Designing a minibinder against CcmA

The target is CcmA, a protein involved in determining cell shape, from an unclassified Nitrosomonadales bacterium. Its site is a run of strands and loops near the C-terminus, together with the N-terminal tail.

Target sequence: MAFKRRKKFQLDTLIDEDMIIRGNTTLSGGIRVDGKIYGNLTVLGGEDGTLVMGENGIIKGNVIVHTAIIGGKITGNIKCLDYLEVHPNAVIKGDIVYNLIELHAGAKIDSKIRVFTKAEINKEIKISKIK

Starting binder, 94 residues: MGKPKKADIEIEVSEEKGKDGKKSKRPYVLRFQADSDDEDVLEPANNLINKLKKVFQKLSKNPPGNPDARKKFIKVVKKSKKKLEKLLEKELKQ

Backbone model:
């Protein structure tokens, strides 16, 4: 009856406050973003692709992950296959597609949010594996 | 005949109080999940969550110092959850 939740997040990559990445980023495992990414971010490798954004983090581009915890600003669309948590100071400008959302009061989302269909989830998984 | 409809829609709203009962952090938390193959379930669910999102955005602009505003918000969420559960029962029964 209660919501199921992962016990831990493993972070393998850190984009520190001083770091600016321009271009598309694709990785597996977990990433923490306190800096800036101008480009699309895909974190889908394995079953645990996780994005954690600090309050100062900025992403301008589309984001595809399994799990996201958003404390900063995203301009672009978000596809979050498993779990999306949006913190009070977060600002998201773009459409959100999710499976499970935890929305904290104060979060600012300037567009529509909707639930993945199962067909859409399957399509995203196929794209991440094979072209 | 067709396969039985399956739907798992959960809505939870909680309020976390700060330490010592201070109101400097009053995070209402909305958890929402809809796991269904059925568009007749998903469309109302998406409409509901977007309405609740708008209410949450208003809370960030006008944080409730008024206990009556808090009570009204919680009542709206409870009514919306009840309405959705009723819709689910109707769709699954036939």
């Amino acid at each position: 009856m209660a919501f199921k939740r992962r016990k831990k997040f493993q972070l393998d990559t850190l984009i520190d406050e001083d770091m600016i990445i321009r271009g598309n980023t694709t990785l597996s495992g977990g990433i923490r973003v306190d800096g800036k990414i101008y480009g699309n971010l895909t974190v889908l490798g394995g079953e645990d692709g996780t994005l954690v954004m600090g309050e100062n983090g900025i992403i301008k581009g589309n984001v595809i992950v399994h799990t996201a915890i958003i404390g900063g600003k995203i301009t672009g669309n978000i596809k979050c296959l498993d779990y999306l948590e949006v913190h009070p100071n977060a600002v998201i400008k773009g459409d959100i597609v999710y499976n499970l959302i935890e929305l904290h009061a104060g979060a600012k989302i300037d567009s529509k949010i909707r639930v993945f269909t199962k067909a859409e989830i399957n399509k995203e998984i196929k794209i991440s594996k094979i072209k | 005949m067709g396969k039985p409809k399956k739907a798992d829609i959960e809505i939870e709203v909680s309020e976390e109080k700060g330490k010592d009962g201070k109101k400097s952090k009053r995070p209402y938390v909305l958890r929402f999940q809809a796991d269904s193959d059925d568009e007749d379930v998903l469309e109302p669910a998406n409409n509901l969550i977007n309405k609740l999102k708008k209410v949450f955005q208003k809370l960030s602009k006008n944080p409730p110092g008024n206990p009556d505003a808090r009570k009204k918000f919680i009542k709206v969420v409870k009514k919306s959850k009840k309405k959705l559960e009723k819709l689910l029962e109707k769709e699954l029964k036939q």

The binder's second strand pairs with target I101 and L103, while its first helix lies along target residues 103 to 115. All structures and binding outcomes here are computed, not measured. Each candidate adds mutations to the template, the best binder so far.

What does R31->Y + Q33->S do in the binder's second strand?

Prediction: Affinity falls in the model. R31 formed a salt bridge with target E102, and Q33 lay against target F3 and L100. The candidate cannot be placed reliably, so losing that charge pair is only a possible cause.

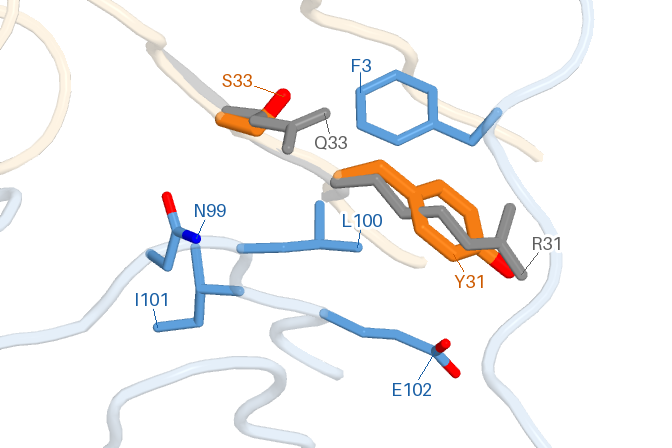
R31->Y + Q33->S near target F3, L100 and E102, with old side chains gray, new ones orange and target residues blue. Only one of the repeated predictions is pictured each time, with dashes for its possible hydrogen bonds; only those that persist from model to model count as bonds in the text.

How does Y28->T + F56->L fare?

Prediction: Predicted affinity rises, and this becomes the template. Loop residue 28 keeps its backbone hydrogen bond to target A105 without the ring contact. Helix residue 56 still meets target L103 and A105, though not H104. Smaller side chains may fit better here.

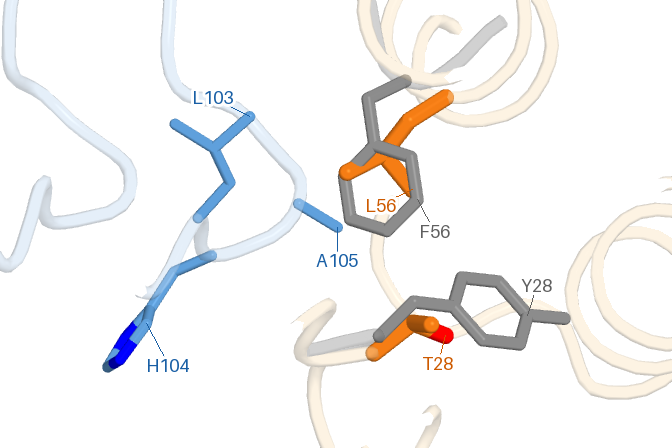
Y28->T + F56->L beside target L103, H104 and A105.

What follows from R31->N + Q57->Y?

Prediction: The candidate is far less likely to bind, by the model, and its placement is uncertain. Arginine's charge pairing with target E102 is again removed, along with the helix glutamine that hydrogen-bonded to target I109's backbone.

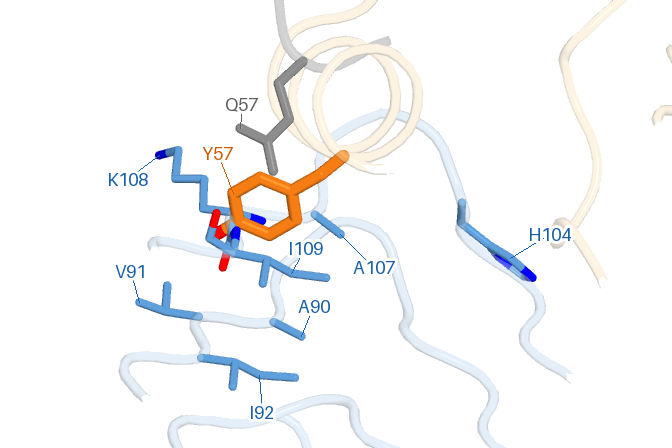
Q57->Y, laid onto the template's pose, near target A107, K108 and I109.

What about A34->V in the strand + S60->G in the helix?

Prediction: The pair is predicted to improve binding and becomes the template. The new residues only graze target V115 and A105, respectively. However, binder L56 gains contact with target H104 and a backbone hydrogen bond to G106, and binder Q57 trades its I109 bond for contact with A107. The helix may sit better against this loop.

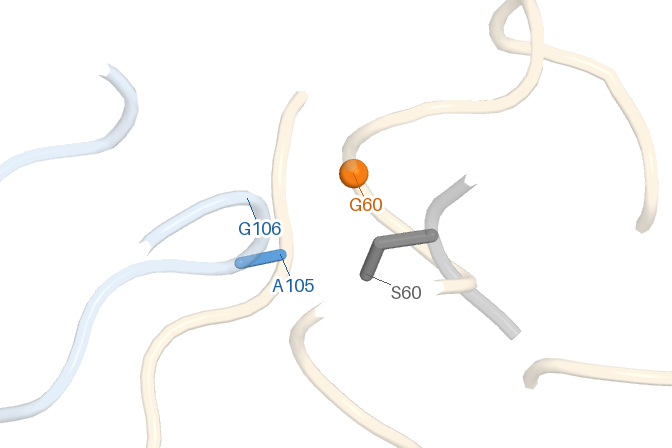
S60->G beside target A105 and G106.

How does the helix respond to N46->D + K61->E?

Prediction: Predicted affinity holds steady, and the template stays. Like asparagine, D46 rests against target R114 and hydrogen-bonds to the V115 backbone. Position 61 remains peripheral.

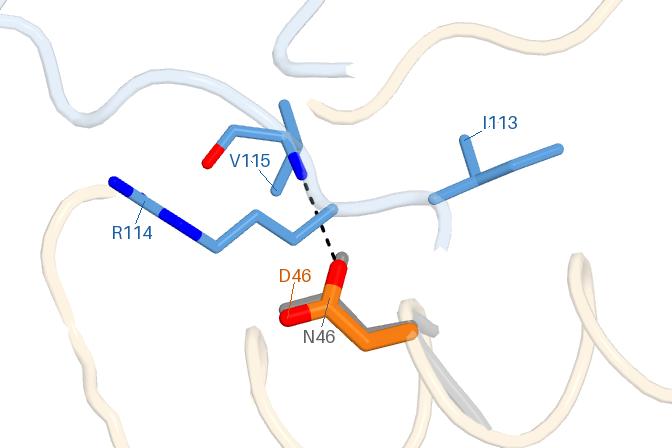
N46->D near target R114 and V115.

What do the loop mutations K6->V + T28->L do?

Prediction: Modelled binding is about the same, so neither is kept. V6 loses a hydrogen bond to target K118. L28 retains the bond to target A105, which uses the backbone and so can suit different side chains.

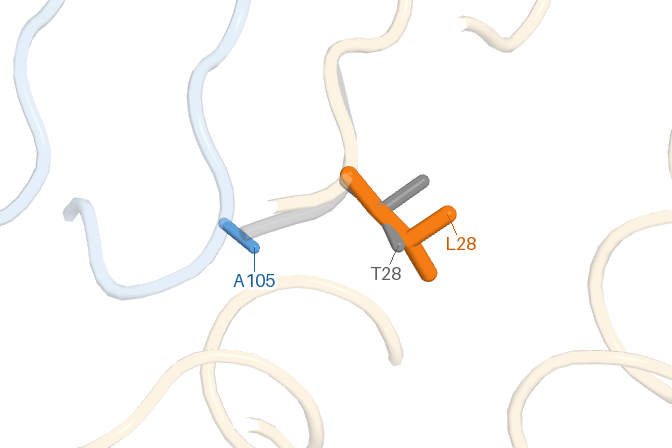
T28->L beside target A105.

How does the helix take K53->L + L56->I?

Prediction: Predicted affinity falls. Leucine preserves K53's nonpolar contacts with target I109 and I113 but cannot replace its hydrogen bonds to the I109 and S111 backbone. I56 also loses target H104 and G106.

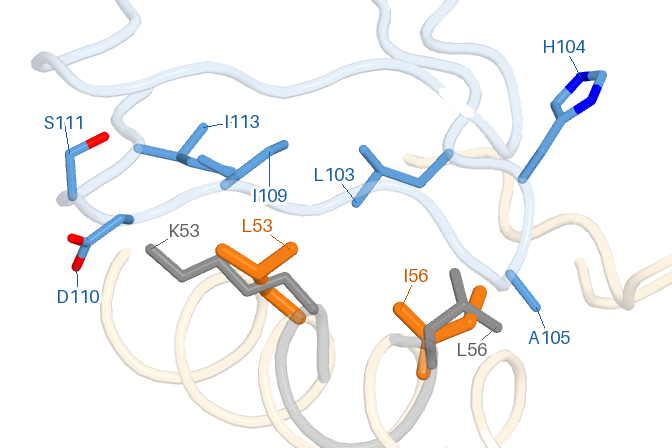
K53->L + L56->I near target L103, H104, I109 and S111.

What comes of N50->Q + Q57->E?

Prediction: The model finds little difference, and the template stands. The longer amide at helix position 50 still hydrogen-bonds to target I113's backbone, and E57 lies against target A107 and K108 as glutamine did.

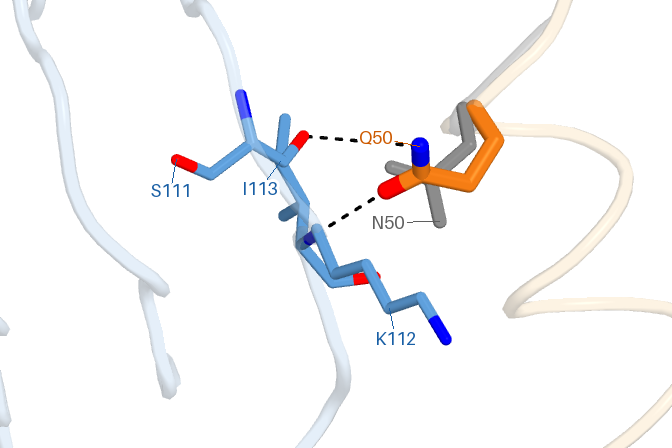
N50->Q beside target K112 and I113.

What is the effect of F32->I + K53->Y?

Prediction: These mutations are predicted to impair binding. I32 keeps the strand pairing with target I101 and adds contact with Y98. Y53 hydrogen-bonds to the target backbone at A107 and I109 but no longer at S111, and binder L56 loses H104 and G106. The ring may disturb the helix's fit.

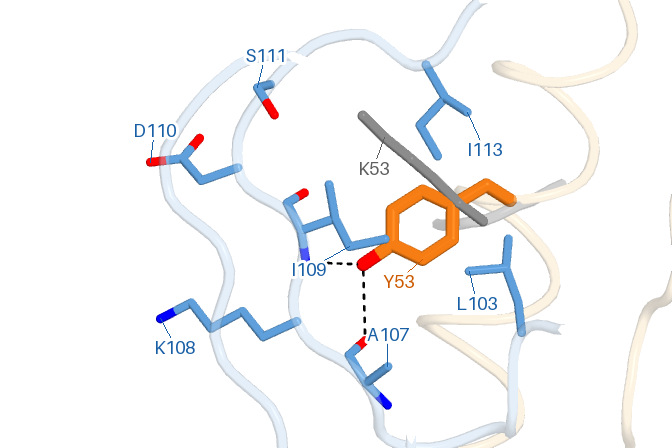
K53->Y among target A107, I109, S111 and I113.

How does D37->K + K61->H compare?

Prediction: This candidate is less likely to bind, by the model. Loop residue 37 loses its hydrogen bond to target K118's backbone, binder D35 loses its salt bridge to K118, and H61 makes no lasting contact. Placing lysine beside lysine may be unfavorable.

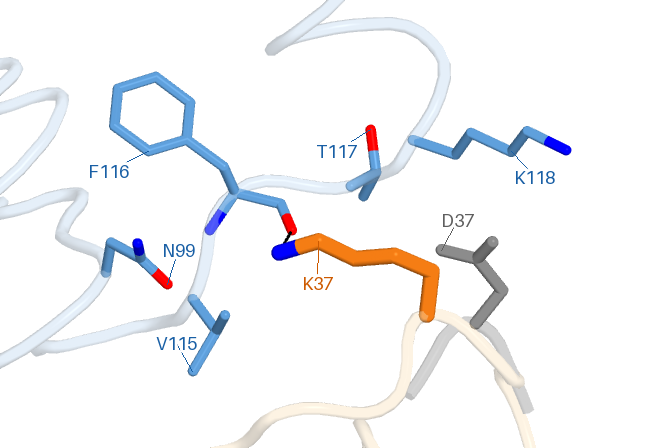
D37->K near target V115 and K118.

What happens with F32->W + L56->V?

Prediction: Predicted affinity falls. W32 adds a hydrogen bond to target Y98, but the shorter V56 no longer reaches target H104 or A105, and binder K53 loses its bond to I109. The helix losses may outweigh the strand's gain.

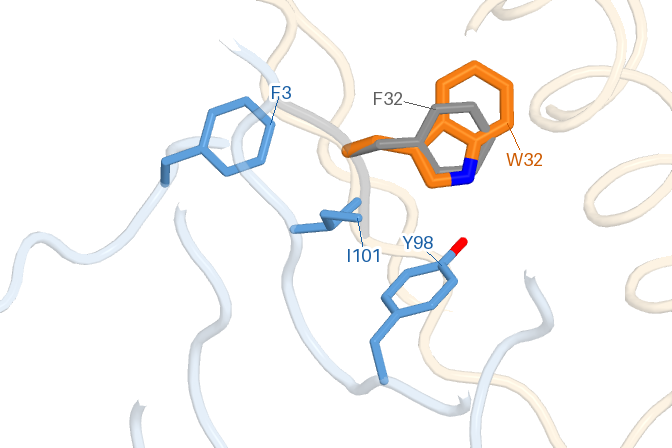
F32->W near target F3, Y98 and I101.

What does N46->S + K53->L bring?

Prediction: Predicted affinity falls sharply. S46 keeps asparagine's contacts with target R114 and V115. L53 again lacks the bonds to target I109 and S111, and binder L56 loses H104 and G106, suggesting that lysine helps anchor the helix.

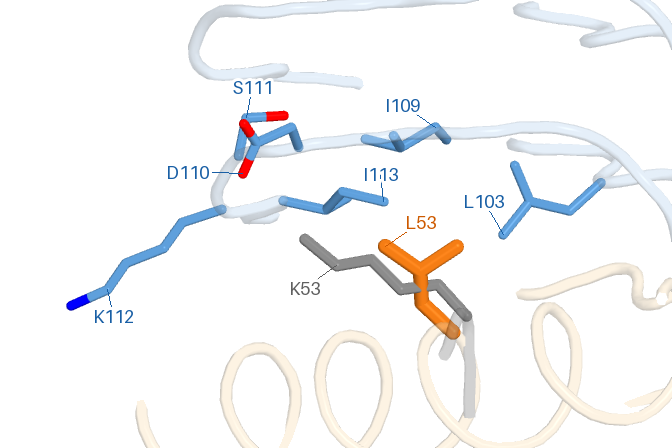
K53->L near target I109, S111 and I113.

How does K53->V + Q57->L perform?

Prediction: The pair is predicted to impair binding severely. V53 touches target I109 and I113 without lysine's hydrogen bonds, while residue 57 trades target A107 for I109. Nonpolar side chains offer nothing to the backbone carbonyls of this loop.

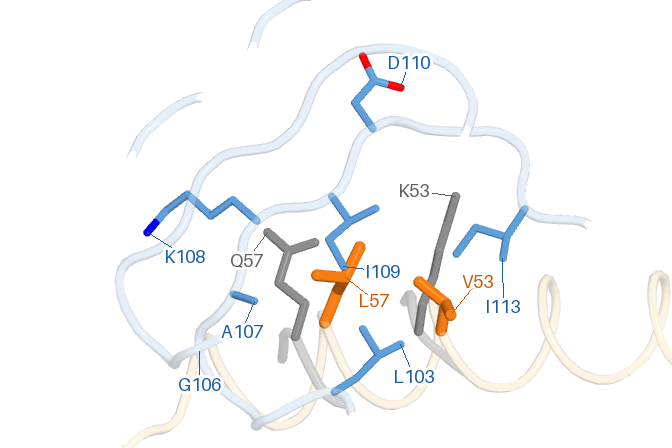
K53->V + Q57->L along target A107, K108, I109 and I113.

What about L30->S in the strand + L59->A in the helix?

Prediction: Binding becomes far less likely, by the model, which finds no dependable placement. L30 paired with target L103 through its backbone, and L59 only brushed target A105. Removing both leucines might weaken the binder's own core.

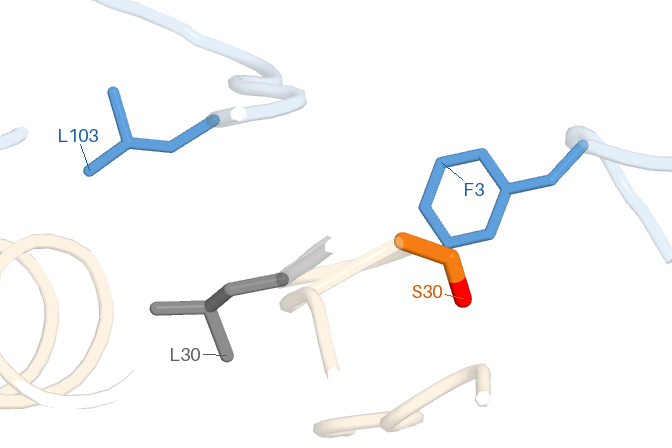
L30->S, laid onto the template's pose, near target F3 and L103.

What does L30->G + D35->N do to the strand?

Prediction: Predicted affinity falls steeply. G30 keeps the backbone bond to target L103, but the binder shifts, and neutral N35 cannot form aspartate's salt bridge with target K118. Glycine's flexibility, the lost charge or both could be responsible.

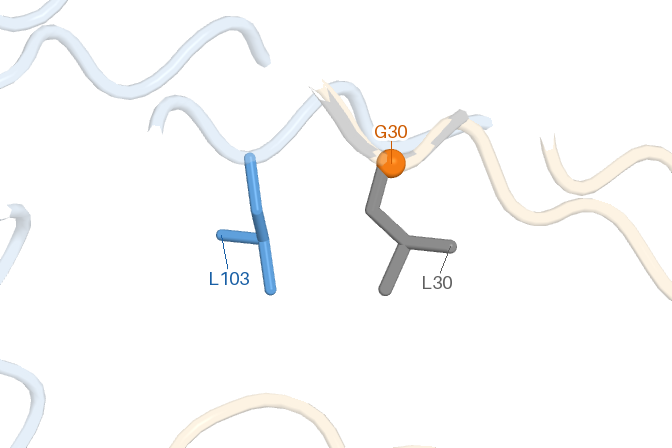
L30->G beside target L103.

What results from D8->S + N46->D?

Prediction: Predicted affinity rises, making this the template. Position 8, in the first strand, has no lasting target contact before or after, and D46 keeps its contacts with target R114 and V115. Aspartate may complement the arginine, but it brought no gain alongside K61->E, and the contacts do not explain the improvement.

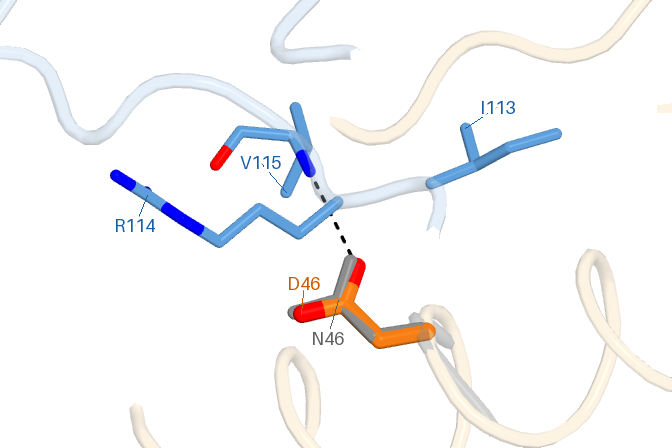
N46->D beside target I113, R114 and V115.

How does L30->I + L56->S fare?

Prediction: The model makes binding much less likely. Both positions keep their backbone bonds, to target L103 and G106 respectively, but small, polar S56 gives up leucine's contacts with L103, H104 and A105. That uncovered patch is a plausible cause, though I30 may contribute.

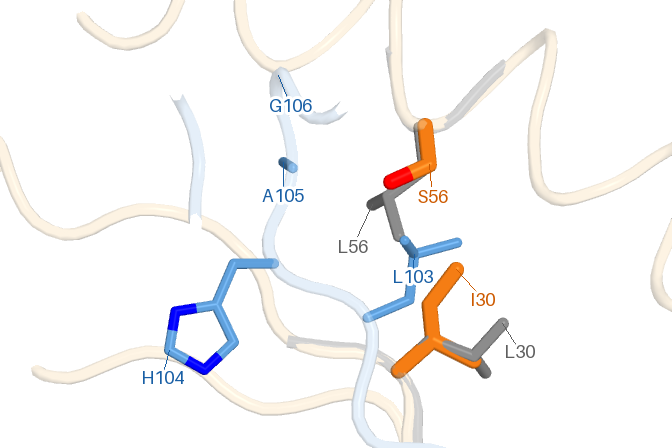
L30->I + L56->S near target L103, H104, A105 and G106.

What does S14->R + K22->P change?

Prediction: Predicted affinity is essentially unchanged, and the template stays. R14 adds a salt bridge from the first strand to target E102, already a partner of binder R31. Loop position 22 still has no lasting target contact.

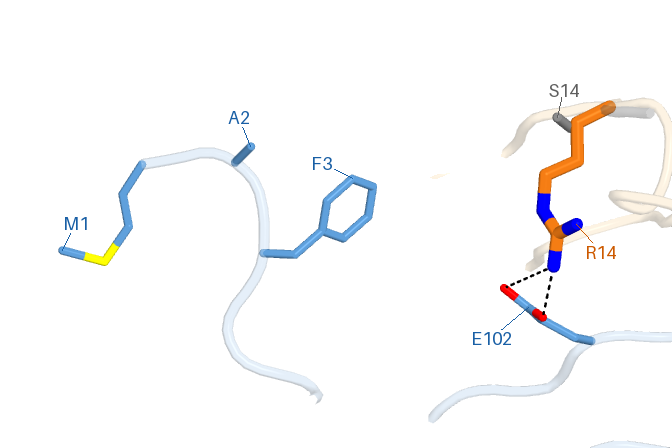
S14->R near target F3 and E102.

The best design carries D8->S + Y28->T + A34->V + N46->D + F56->L + S60->G. Its modelled interface is confident, and it is predicted to bind far better than the starting binder.

Final sequence: MGKPKKASIEIEVSEEKGKDGKKSKRPTVLRFQVDSDDEDVLEPADNLINKLKKVLQKLGKNPPGNPDARKKFIKVVKKSKKKLEKLLEKELKQ

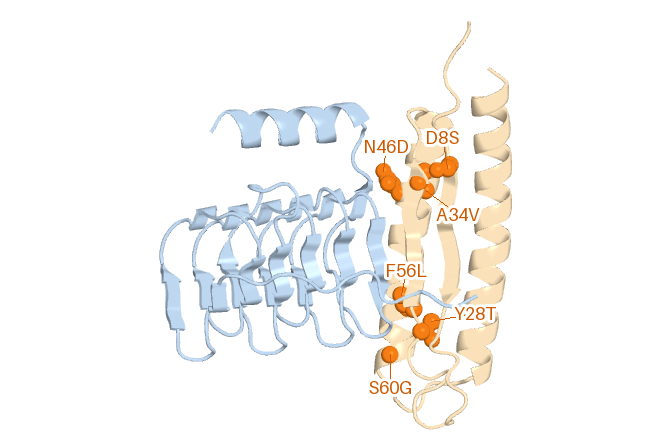
The final complex, with the target pale blue, the binder pale orange and side chains that differ from the start as orange spheres.

Since mutations came in pairs, single-position preferences are inferences. The predictions favor a binder strand whose positions 30 and 32 pair with target L103 and I101, keeping leucine and phenylalanine there. They favor R31 opposite target E102, and aspartates at 35 and 37 near target K118.

Along the helix, they favor hydrogen bonds to the target's backbone: D46 to V115, an amide at 50 to I113, and especially K53 to I109 and S111. They also favor L56 over target L103 to A105, with glutamine or glutamate at 57 and glycine at 60. Position 28 appears tolerant. The changes to avoid, by these predictions, are replacing R31 or L30, putting nonpolar or aromatic residues at 53, using isoleucine, valine or serine at 56, and removing negative charge near target K118.